The binder covers a stretch of the target that runs from a strand through a short helical turn into a loop, along with a neighbouring helix. This surface mixes nonpolar side chains, charged groups and exposed backbone. The target is a YqgF/RNase H-like domain-containing protein from Candidatus Peregrinibacteria, possibly just one domain of it, and the binder is an 86-residue minibinder. All structures and binding changes here come from computer prediction, and none is measured.

Target sequence: MSSPTVLGFDIGTRHTGVAIAFADSGMAVTKDTIDHTSNEELLASIGALVAQHHVKHCILGLPRLPGGEEGGQAAFVRSIGDKLAQKGMKVSYIDERYTTARNSQYDGNAAAACSILTIYLERTKNLT

Starting binder: MTIEEKIEKLKEIAQTNEPSAEIFLGLHQIVRKGKDSKKELKDLYKSVRKIAAETKNKYIKINFENFKRLFRKKYLGDEEVEKLVQ

Modelled complex:
């Protein structure tokens, strides 16, 4: 029996980085970045991924301002998370200030999503 | 899908800009479950490393870095593996 999969997201206004992992693996892999022009388009794309991989848990990066307060980007992310929760998903948030600054030479959205998901998985494994 | 089949599929993806998530999820399972010998897993790692080094596919490069970390954690304290993944 394979372990359940979880999705991680680096949500932006036009581009959302996507990562996936087995819940007990501790390591994430990238998927295609979602390009979107509306909340409805983003939610539909996330819904398709959730259905494709039978996901019940989404982990979202929460972009805080340098001083730690939540701004408009954080409010946007939380609005997406609220919609996912309304659809029955478990939603968890990772404060992006604690992600290591991984200046990926390859793709910042994909790297950020992997970092977010990896941090979440490391936290859950370290509770054993 | 066998290890060899996964490697051949990864080589195909490496010639594209397509994501490699399903292959790497499979590789993570192989390493995590620990049913294969250390030698087989080391050979797997080397094959994936070579593909990642030669490809321009950004998803494979990112996914290899995570695969390397998984391998390093599995064999923490193993001198041969630490040298291999350095």
């Amino acid at each position: 029996m394979s372990s359940p999969t979880v999705l991680g997201f680096d949500i932006g206004t036009r581009h959302t980085g996507v990562a996936i992992a087995f819940a007990d693996s501790g390591m994430a892999v990238t998927k295609d970045t979602i390009d979107h022009t509306s909340n409805e388009e983003l939610l539909a794309s996330i819904g398709a991924l959730v259905a494709q991989h039978h996901v019940k848990h989404c982990i979202l990066g929460l972009p805080r301002l340098p001083g730690g307060e939540e701004g408009g980007q954080a409010a946007f992310v939380r609005s997406i998370g609220d919609k996912l929760a309304q659809k029955g998903m478990k939603v968890s948030y990772i404060d992006e200030r604690y992600t290591t600054a991984r200046n990926s030479q390859y793709d910042g959205n994909a790297a950020a999503a992997c970092s977010i998901l990896t941090i979440y998985l490391e936290r859950t494994k370290n509770l054993t | 899908m066998t290890i060899e089949e996964k490697i051949e599929k990864l080589k195909e993806i490496a010639q594209t800009n397509e994501p490699s998530a399903e292959i790497f999820l499979g590789l993570h399972q192989i390493v995590r479950k620990g049913k294969d010998s250390k030698k087989e897993l080391k050979d797997l790692y080397k094959s994936v490393r070579k593909i990642a080094a030669e490809t321009k596919n950004k998803y494979i490069k990112i996914n290899f870095e995570n695969f390397k970390r998984l391998f390093r954690k599995k064999y923490l304290g193993d001198e041969e593996v630490e040298k291999l993944v350095q």

At the start, the binder's second helix lies against the target's Ile20, Phe22, Met27 and Val29, with salt bridges to Asp24 and Lys31. Its fourth helix follows the target's loop from Met27 to Asp32 and reaches Tyr106. Every substitution below is in the binder, made on the best design so far.

## Round 1: positions 22 and 32

With phenylalanine in place of Glu22 and tyrosine in place of Arg32, the target is predicted to be bound less well than by the starting design. On the binder's second helix, Glu22 pairs with the target's Lys31 and Arg32 with its Asp24. Uncharged rings cannot keep these salt bridges, which may be why no reliable pose emerges. The starting design stays.

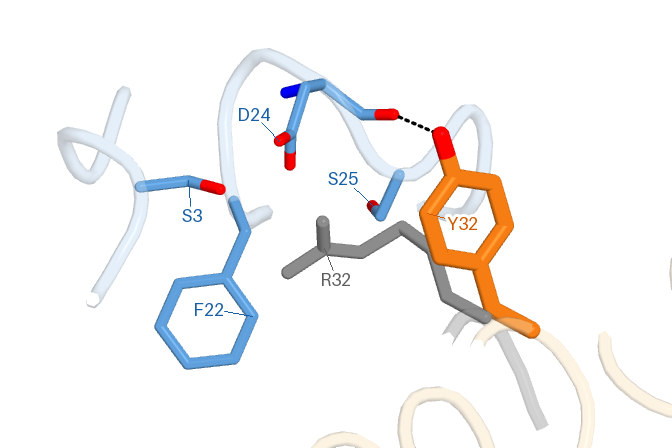
Tyrosine in place of Arg32 near the target's Phe22, Asp24 and Ser25, with the old side chain gray, the new one orange and target residues blue. Dashes in these pictures mark polar contacts in a single prediction; the text follows the consensus of the predictions, so the two can differ.

## Round 2: positions 32 and 66

If leucine is introduced in place of Arg32 and glutamine in place of Asn66, predicted binding improves. Leu32 gives up the salt bridge but still rests on the target's Ser25. On the fourth helix, Gln66 keeps the hydrogen bond to the target's Ala28 backbone and, being longer, also reaches Cys114. That reach may help, though neither substitution is tested alone. Both are carried forward.

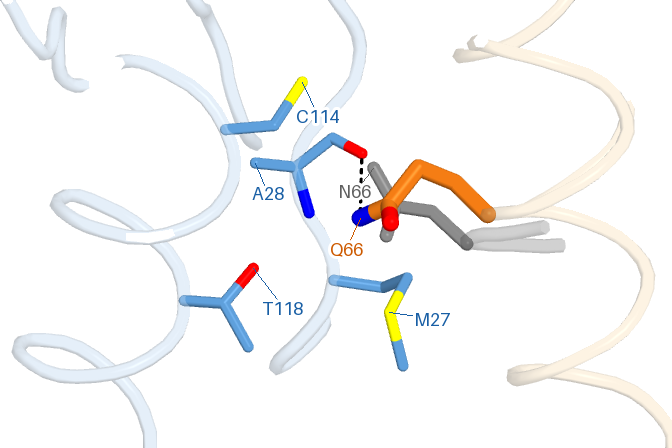
Glutamine in place of Asn66, with the target's Met27, Ala28 and Cys114.

## Round 3: positions 62, 65 and 70

The variant with phenylalanine in place of Ile62, leucine in place of Glu65 and alanine in place of Leu70 is a far weaker predicted binder than the best design so far. Beforehand, Ile62 sits against the target's Thr30 and Tyr106, Leu70 covers its Met27, and Glu65 has no consistent partner. The variant cannot be placed with confidence, so the contacts leave the loss unexplained. It is dropped.

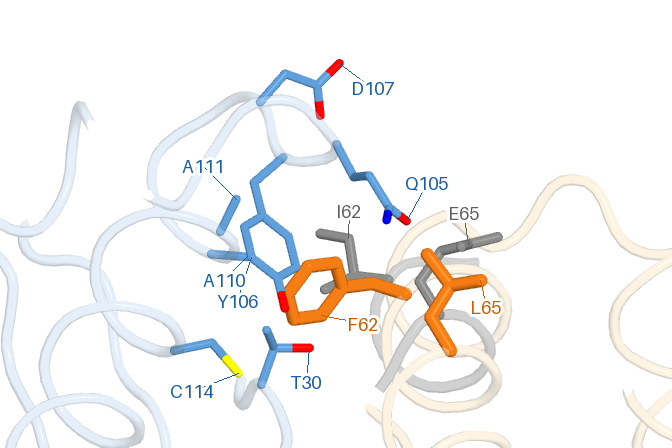
Phenylalanine in place of Ile62 and leucine in place of Glu65, near the target's Thr30, Tyr106 and Cys114.

## Round 4: positions 22, 24 and 62

Glutamine in place of Glu22, with leucine in place of both Phe24 and Ile62, greatly reduces computed affinity. The substitutions remove the charge facing the target's Lys31, take a ring off its Val29 and reshape the side chain against its Thr30 and Tyr106. Each looks conservative, but their costs may add up. No dependable pose results, and none is kept.

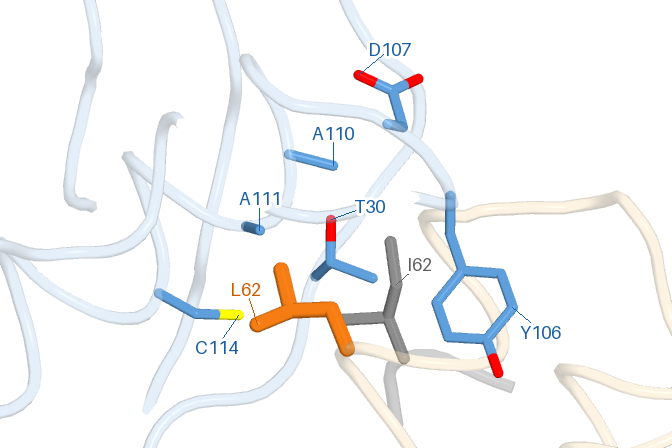
Leucine in place of Ile62, overlaid on the earlier design's pose near the target's Thr30 and Tyr106.

## Round 5: positions 21, 32 and 66

Modelling lysine in place of Ala21, asparagine in place of Leu32 and leucine in place of Gln66 suggests much poorer binding. The binder's Ala21 touches the target's Lys31, so lysine could bring like charges together. Asn32 makes the contact with the target's Ser25 polar, and Leu66 cannot hydrogen-bond to its Ala28. With the pose uncertain, the cause stays open, and the variant is set aside.

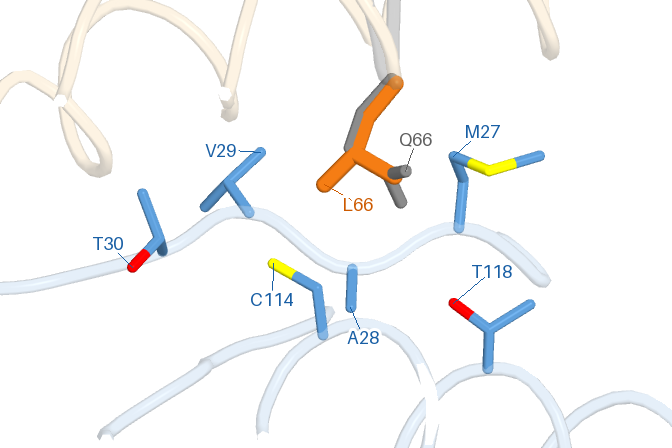
Leucine in place of Gln66, overlaid on the earlier design's pose near the target's Ala28 and Cys114.

## Round 6: positions 28, 58 and 62

With phenylalanine in place of His28, arginine in place of Lys58 and glutamate in place of Ile62, the target is expected to be bound far less well. His28 normally contacts the target's Met27, and Lys58 pairs with its Asp107. Arginine preserves that charge, whereas Glu62 brings a carboxylate to a nonpolar contact with the target's Thr30 and Tyr106. This is a plausible cost, but no firm pose confirms it. Nothing is kept.

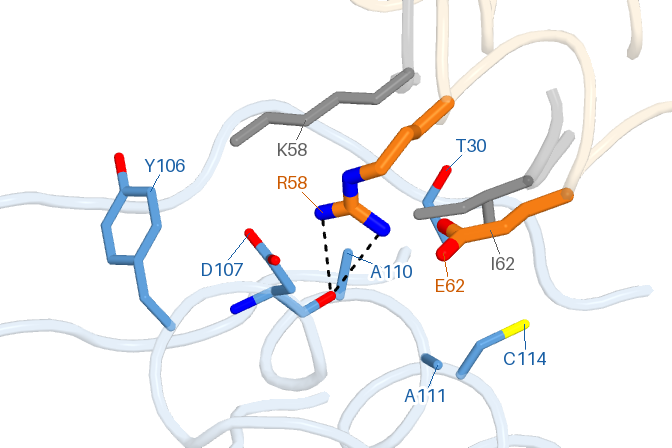
Glutamate in place of Ile62 and arginine in place of Lys58, with the target's Thr30, Tyr106 and Asp107.

## Round 7: positions 28 and 62

If tyrosine goes in place of His28 and valine in place of Ile62, modelled binding weakens. Both keep their old partners, while Tyr28 adds the target's Val29 and Val62 its Ala111. Elsewhere, the binder's Ala21, Leu25 and Gln29 lose touch with the target's Lys31, Ile20 and Phe22, respectively. The second helix appears to shift, costing more than the local gains return. The pair is dropped.

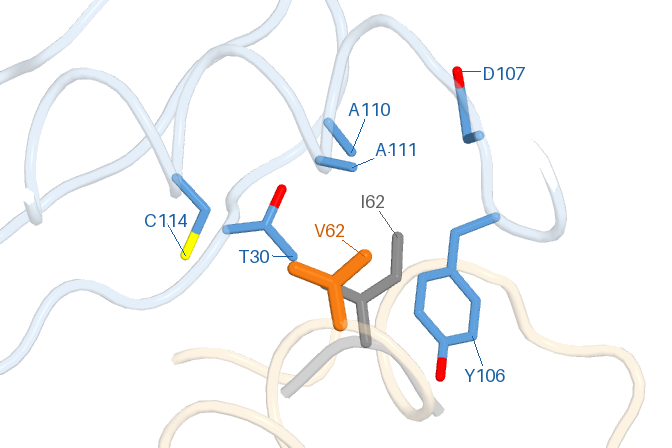
Valine in place of Ile62, among the target's Thr30, Tyr106 and Ala111.

## Round 8: positions 22, 66 and 69

The variant with arginine in place of Glu22, leucine in place of Gln66 and glycine in place of Arg69 is predicted to be a much weaker binder. Arg22 reverses the charge facing the target's Lys31, and Leu66 again forfeits the bond to its Ala28. Gly69 removes a side chain from the target's Met27 and may loosen the fourth helix. No trustworthy pose separates these effects, and the variant is discarded.

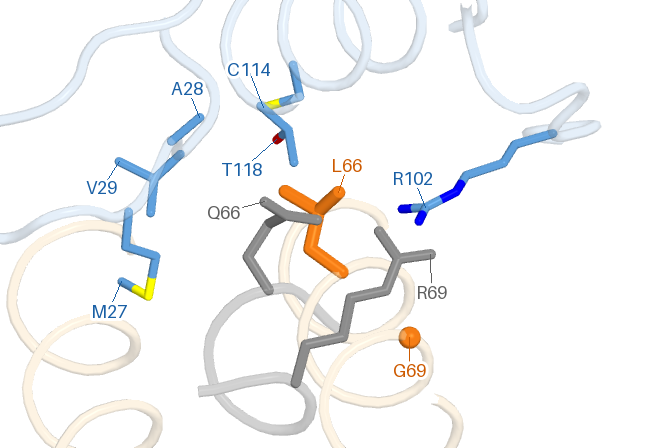
Leucine in place of Gln66 and glycine in place of Arg69, near the target's Met27, Ala28 and Cys114.

## Round 9: positions 19, 62 and 66

Serine in place of Pro19, phenylalanine in place of Ile62 and methionine in place of Gln66 together enhance predicted affinity. Ser19, in a binder loop, stays against the target's Lys31 and Asp32 and adds hydrogen bonding to Asp32, including through the backbone, where proline has no hydrogen to donate. Phe62 extends beyond the target's Thr30 and Tyr106 to Ala111 and Cys114, apparently filling this patch better. Met66 holds on to Cys114 without the Ala28 bond, so that bond seems dispensable.

The binder's Glu22 also gains the target's Gln52 and His53, while its Tyr59 leaves Thr30. All three substitutions are carried forward and share the credit.

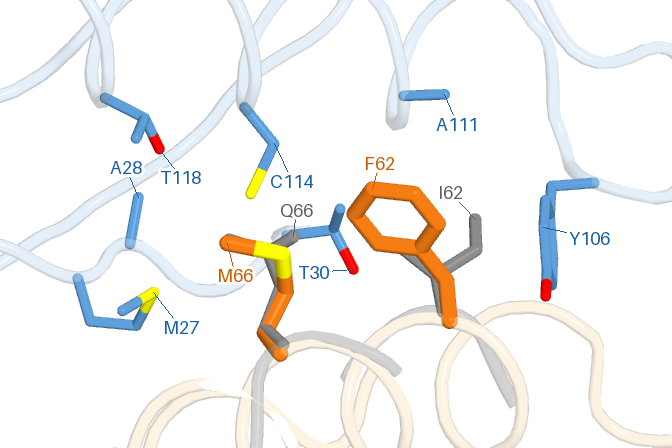
Phenylalanine in place of Ile62 and methionine in place of Gln66, with the target's Thr30, Tyr106, Ala111 and Cys114.

## Round 10: positions 25, 62 and 63

Modelling tyrosine in place of Leu25 and methionine in place of both Phe62 and Asn63 points to far poorer binding. Leu25 nestles among the target's Ile20, Ala21, Phe22 and Val29, where tyrosine may be too bulky. Met62 lacks the ring against the target's Tyr106, and Met63 cannot copy asparagine's hydrogen bonds to the backbone and side chain of its Thr30. The pose becomes unreliable, and none is kept.

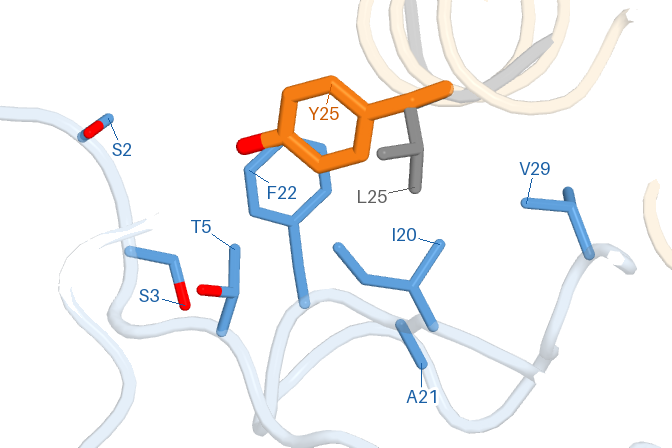
Tyrosine in place of Leu25, overlaid on the earlier design's pose near the target's Ile20, Phe22 and Val29.

## Round 11: positions 18, 65 and 73

With lysine in place of Glu18, leucine in place of Glu65 and arginine in place of Lys73, the target is predicted to be bound better. Lys18 only grazes the target's Asp32, as glutamate does. Leu65 offers a nonpolar surface to the target's Tyr106, which Glu65 has come to touch. Arg73 gains a hydrogen bond to the target's Ser25 backbone, though it remains near the like-charged Lys125.

The binder's Lys33 now forms a salt bridge with the target's Asp24, and its Lys58 meets Gln105 and Tyr106. The gain may be spread across these contacts, and all three substitutions stay.

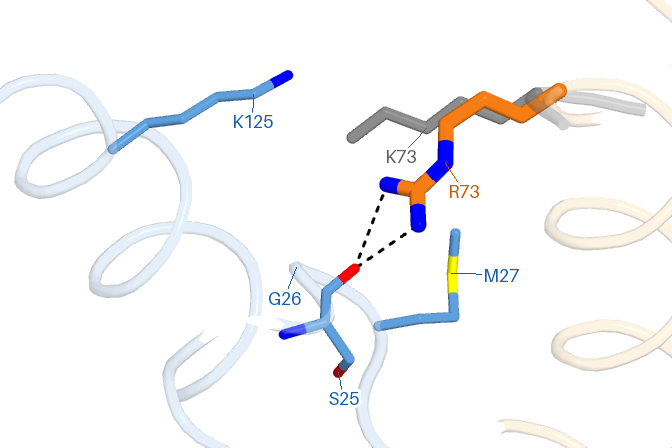
Arginine in place of Lys73, beside the target's Ser25, Met27 and Lys125.

## Round 12: positions 42, 70 and 76

If methionine is put in place of Lys42, alanine in place of Leu70 and proline in place of Leu76, computed binding improves. The contacts do not explain this. Positions 42 and 76 have no lasting target contact before or after, and Ala70 only brushes the target's Met27, which leucine covers. The binder's Met66 and Arg69 also leave Met27, and its Leu32 leaves Ser25.

All three are carried forward. The design now contains every substitution from round 3, a sign of how much their effect depends on the surrounding sequence.

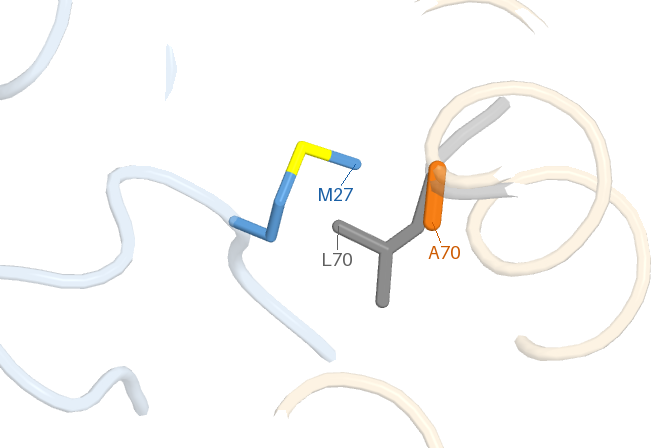
Alanine in place of Leu70, next to the target's Met27.

## Round 13: positions 25 and 29

The variant with tyrosine in place of Leu25 and tryptophan in place of Gln29 is a far weaker binder in the prediction. Of leucine's partners on the target, Tyr25 retains only Phe22, and Trp29 loses glutamine's contact with that same ring. The binder's Phe24, Lys33 and Asn63 also lose contacts with the target's Val29, Asp24 and Thr30, respectively. The large rings probably keep the second helix from seating, and they are dropped.

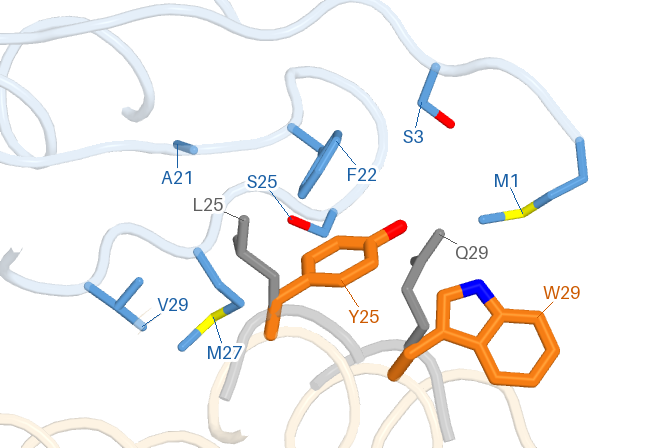
Tyrosine in place of Leu25 and tryptophan in place of Gln29, with the target's Ala21, Phe22 and Val29.

## Round 14: positions 19, 33 and 62

Isoleucine in place of Ser19, arginine in place of Lys33 and leucine in place of Phe62 sharply reduce modelled affinity. Arg33 keeps the salt bridge to the target's Asp24. Ile19 still touches the target's Lys31 and Asp32 but loses the backbone hydrogen bond, and Leu62 trades its Cys114 for Ala110. These losses may outweigh a restored contact between the binder's Ala70 and the target's Met27. None is kept.

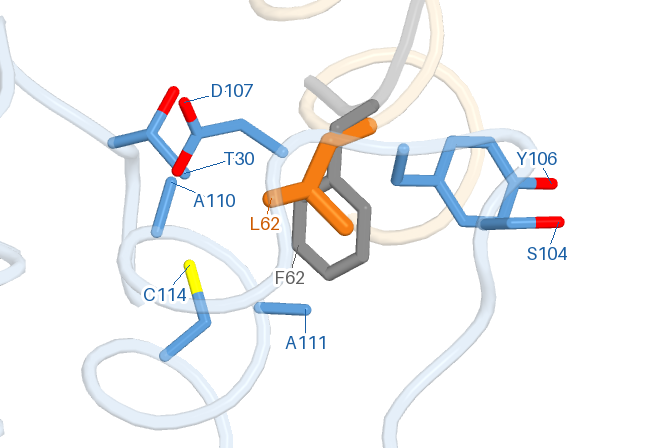
Leucine in place of Phe62, among the target's Thr30, Tyr106, Ala110 and Cys114.

## Round 15: positions 21, 52 and 62

Modelling serine in place of Ala21, valine in place of Ala52 and isoleucine in place of Phe62 suggests poorer binding. Ser21 turns a packing contact with the target's Lys31 into a hydrogen bond, and position 52, on the third helix, stays clear of the target. Ile62, like leucine, touches the target's Ala110 but misses Cys114, hinting again that the ring's reach matters. The best design so far stands.

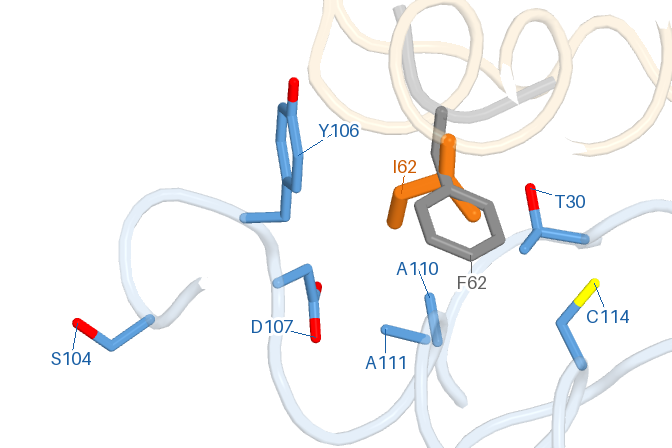
Isoleucine in place of Phe62, with the target's Tyr106, Ala110, Ala111 and Cys114.

## Round 16: positions 21, 33 and 66

With tyrosine in place of Ala21, histidine in place of Lys33 and isoleucine in place of Met66, the target is expected to be bound much less well. Tyr21 adds the target's Ile20 and His53 to Lys31. However, His33 loses the salt bridge to the target's Asp24, and branched Ile66 leaves Cys114, merely skimming Met27 and Ala28. The binder's Phe24, Leu25 and Asn63 each shed a contact too, so tyrosine may be wedging the surfaces apart. The variant is dropped.

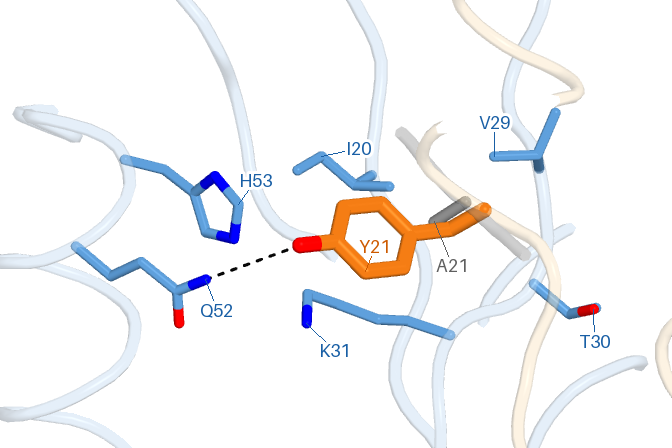
Tyrosine in place of Ala21, near the target's Ile20, Lys31 and His53.

## Round 17: positions 19, 62 and 63

If leucine goes in place of Ser19, tyrosine in place of Phe62 and aspartate in place of Asn63, predicted binding weakens greatly. Leu19 removes a small polar group beside the target's Asp32, and Tyr62 adds a hydroxyl near its Ala111 and Cys114. Asp63 keeps asparagine's shape, but its side chain cannot donate a hydrogen bond to the target's Thr30. Any of these could contribute, as no convincing pose emerges. Nothing is kept.

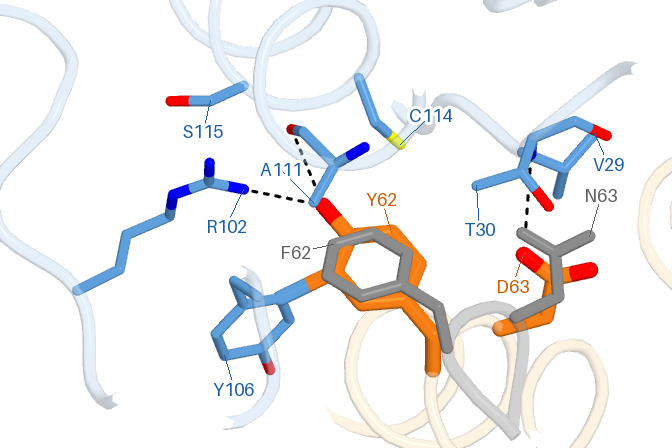
Tyrosine in place of Phe62 and aspartate in place of Asn63, with the target's Val29, Thr30, Tyr106 and Cys114.

## Round 18: positions 28, 63 and 70

The variant with leucine in place of His28, arginine in place of Asn63 and phenylalanine in place of Ala70 is computed to be a far weaker binder. Positions 28 and 70 both face the target's Met27, and both change shape. Arginine is probably too long for asparagine's close fit against the target's Val29 and Thr30, though the pose is too uncertain to tell. The variant is set aside.

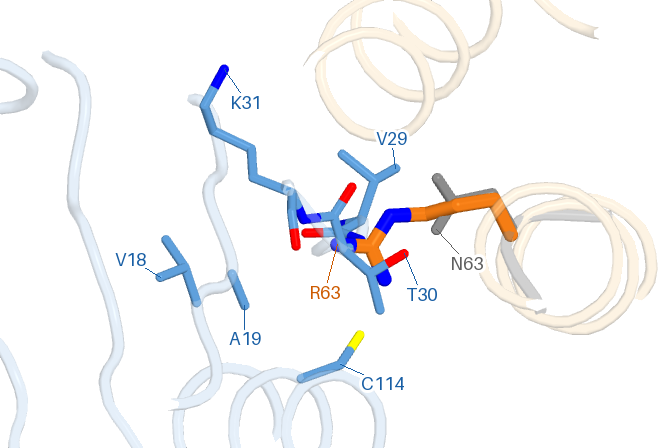
Arginine in place of Asn63, overlaid on the earlier design's pose near the target's Val29 and Thr30.

## Round 19: positions 21, 62 and 73

Arginine in place of Ala21, serine in place of Phe62 and tyrosine in place of Arg73 together cause a large drop in predicted affinity. Arg21 brings positive charge toward the target's Lys31, and Ser62 is likely too small to span its Tyr106 and Cys114. Tyr73 removes the arginine that bonds to the target's Ser25 backbone and rests on its Met27. No reliable pose identifies the main cause, and none is kept.

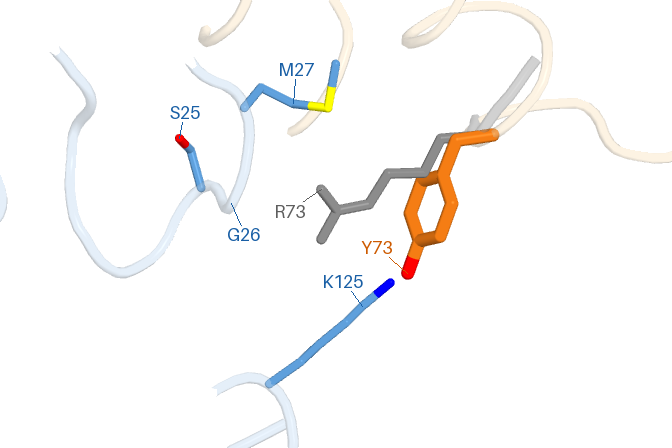
Tyrosine in place of Arg73, overlaid on the earlier design's pose near the target's Ser25, Met27 and Lys125.

## The resulting design

The best design overall comes from round 12. It is predicted to bind far better than the start, with a confidently modelled interface. Its substitutions are Lys18, Ser19, Leu32, Met42, Phe62, Leu65, Met66, Ala70, Arg73 and Pro76.

Final binder: MTIEEKIEKLKEIAQTNKSSAEIFLGLHQIVLKGKDSKKELMDLYKSVRKIAAETKNKYIKFNFLMFKRAFRRKYPGDEEVEKLVQ

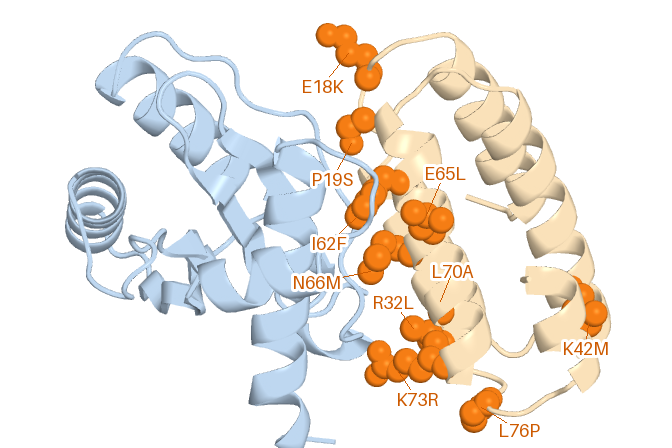
The whole final complex, with the target pale blue, the binder pale orange and side chains that differ from the start as orange spheres.

## What this target wants

Since substitutions always come in groups, each preference is an inference. On the binder's second helix, the predictions favor a small Ala21 against the target's Lys31, Phe24 on its Val29, and Leu25 among its Ile20, Ala21, Phe22 and Val29. The binder's His28 and Gln29 cover the target's Met27 and Phe22, and its Lys33 supplies a positive partner for Asp24. In the preceding loop, serine at 19 suits hydrogen bonding to the target's Asp32.

On the fourth helix, the predictions favor Asn63, a short amide that hydrogen-bonds to the target's Thr30. Around it they favor nonpolar side chains: phenylalanine at 62 spanning the target's Thr30, Tyr106, Ala111 and Cys114, leucine at 65 on Tyr106, and unbranched methionine at 66 reaching Cys114. At the edges, the binder's Tyr59 lies along the target's Lys31 to Thr33, and its Arg73 bonds to the Ser25 backbone.

The predictions disfavor variants with bulk or positive charge at binder position 21, large rings at 25 and 29, smaller or polar side chains at 62, branched ones at 66, or any tested replacement of Glu22 or Asn63. They also favor keeping both helices seated over adding a local contact at the expense of others.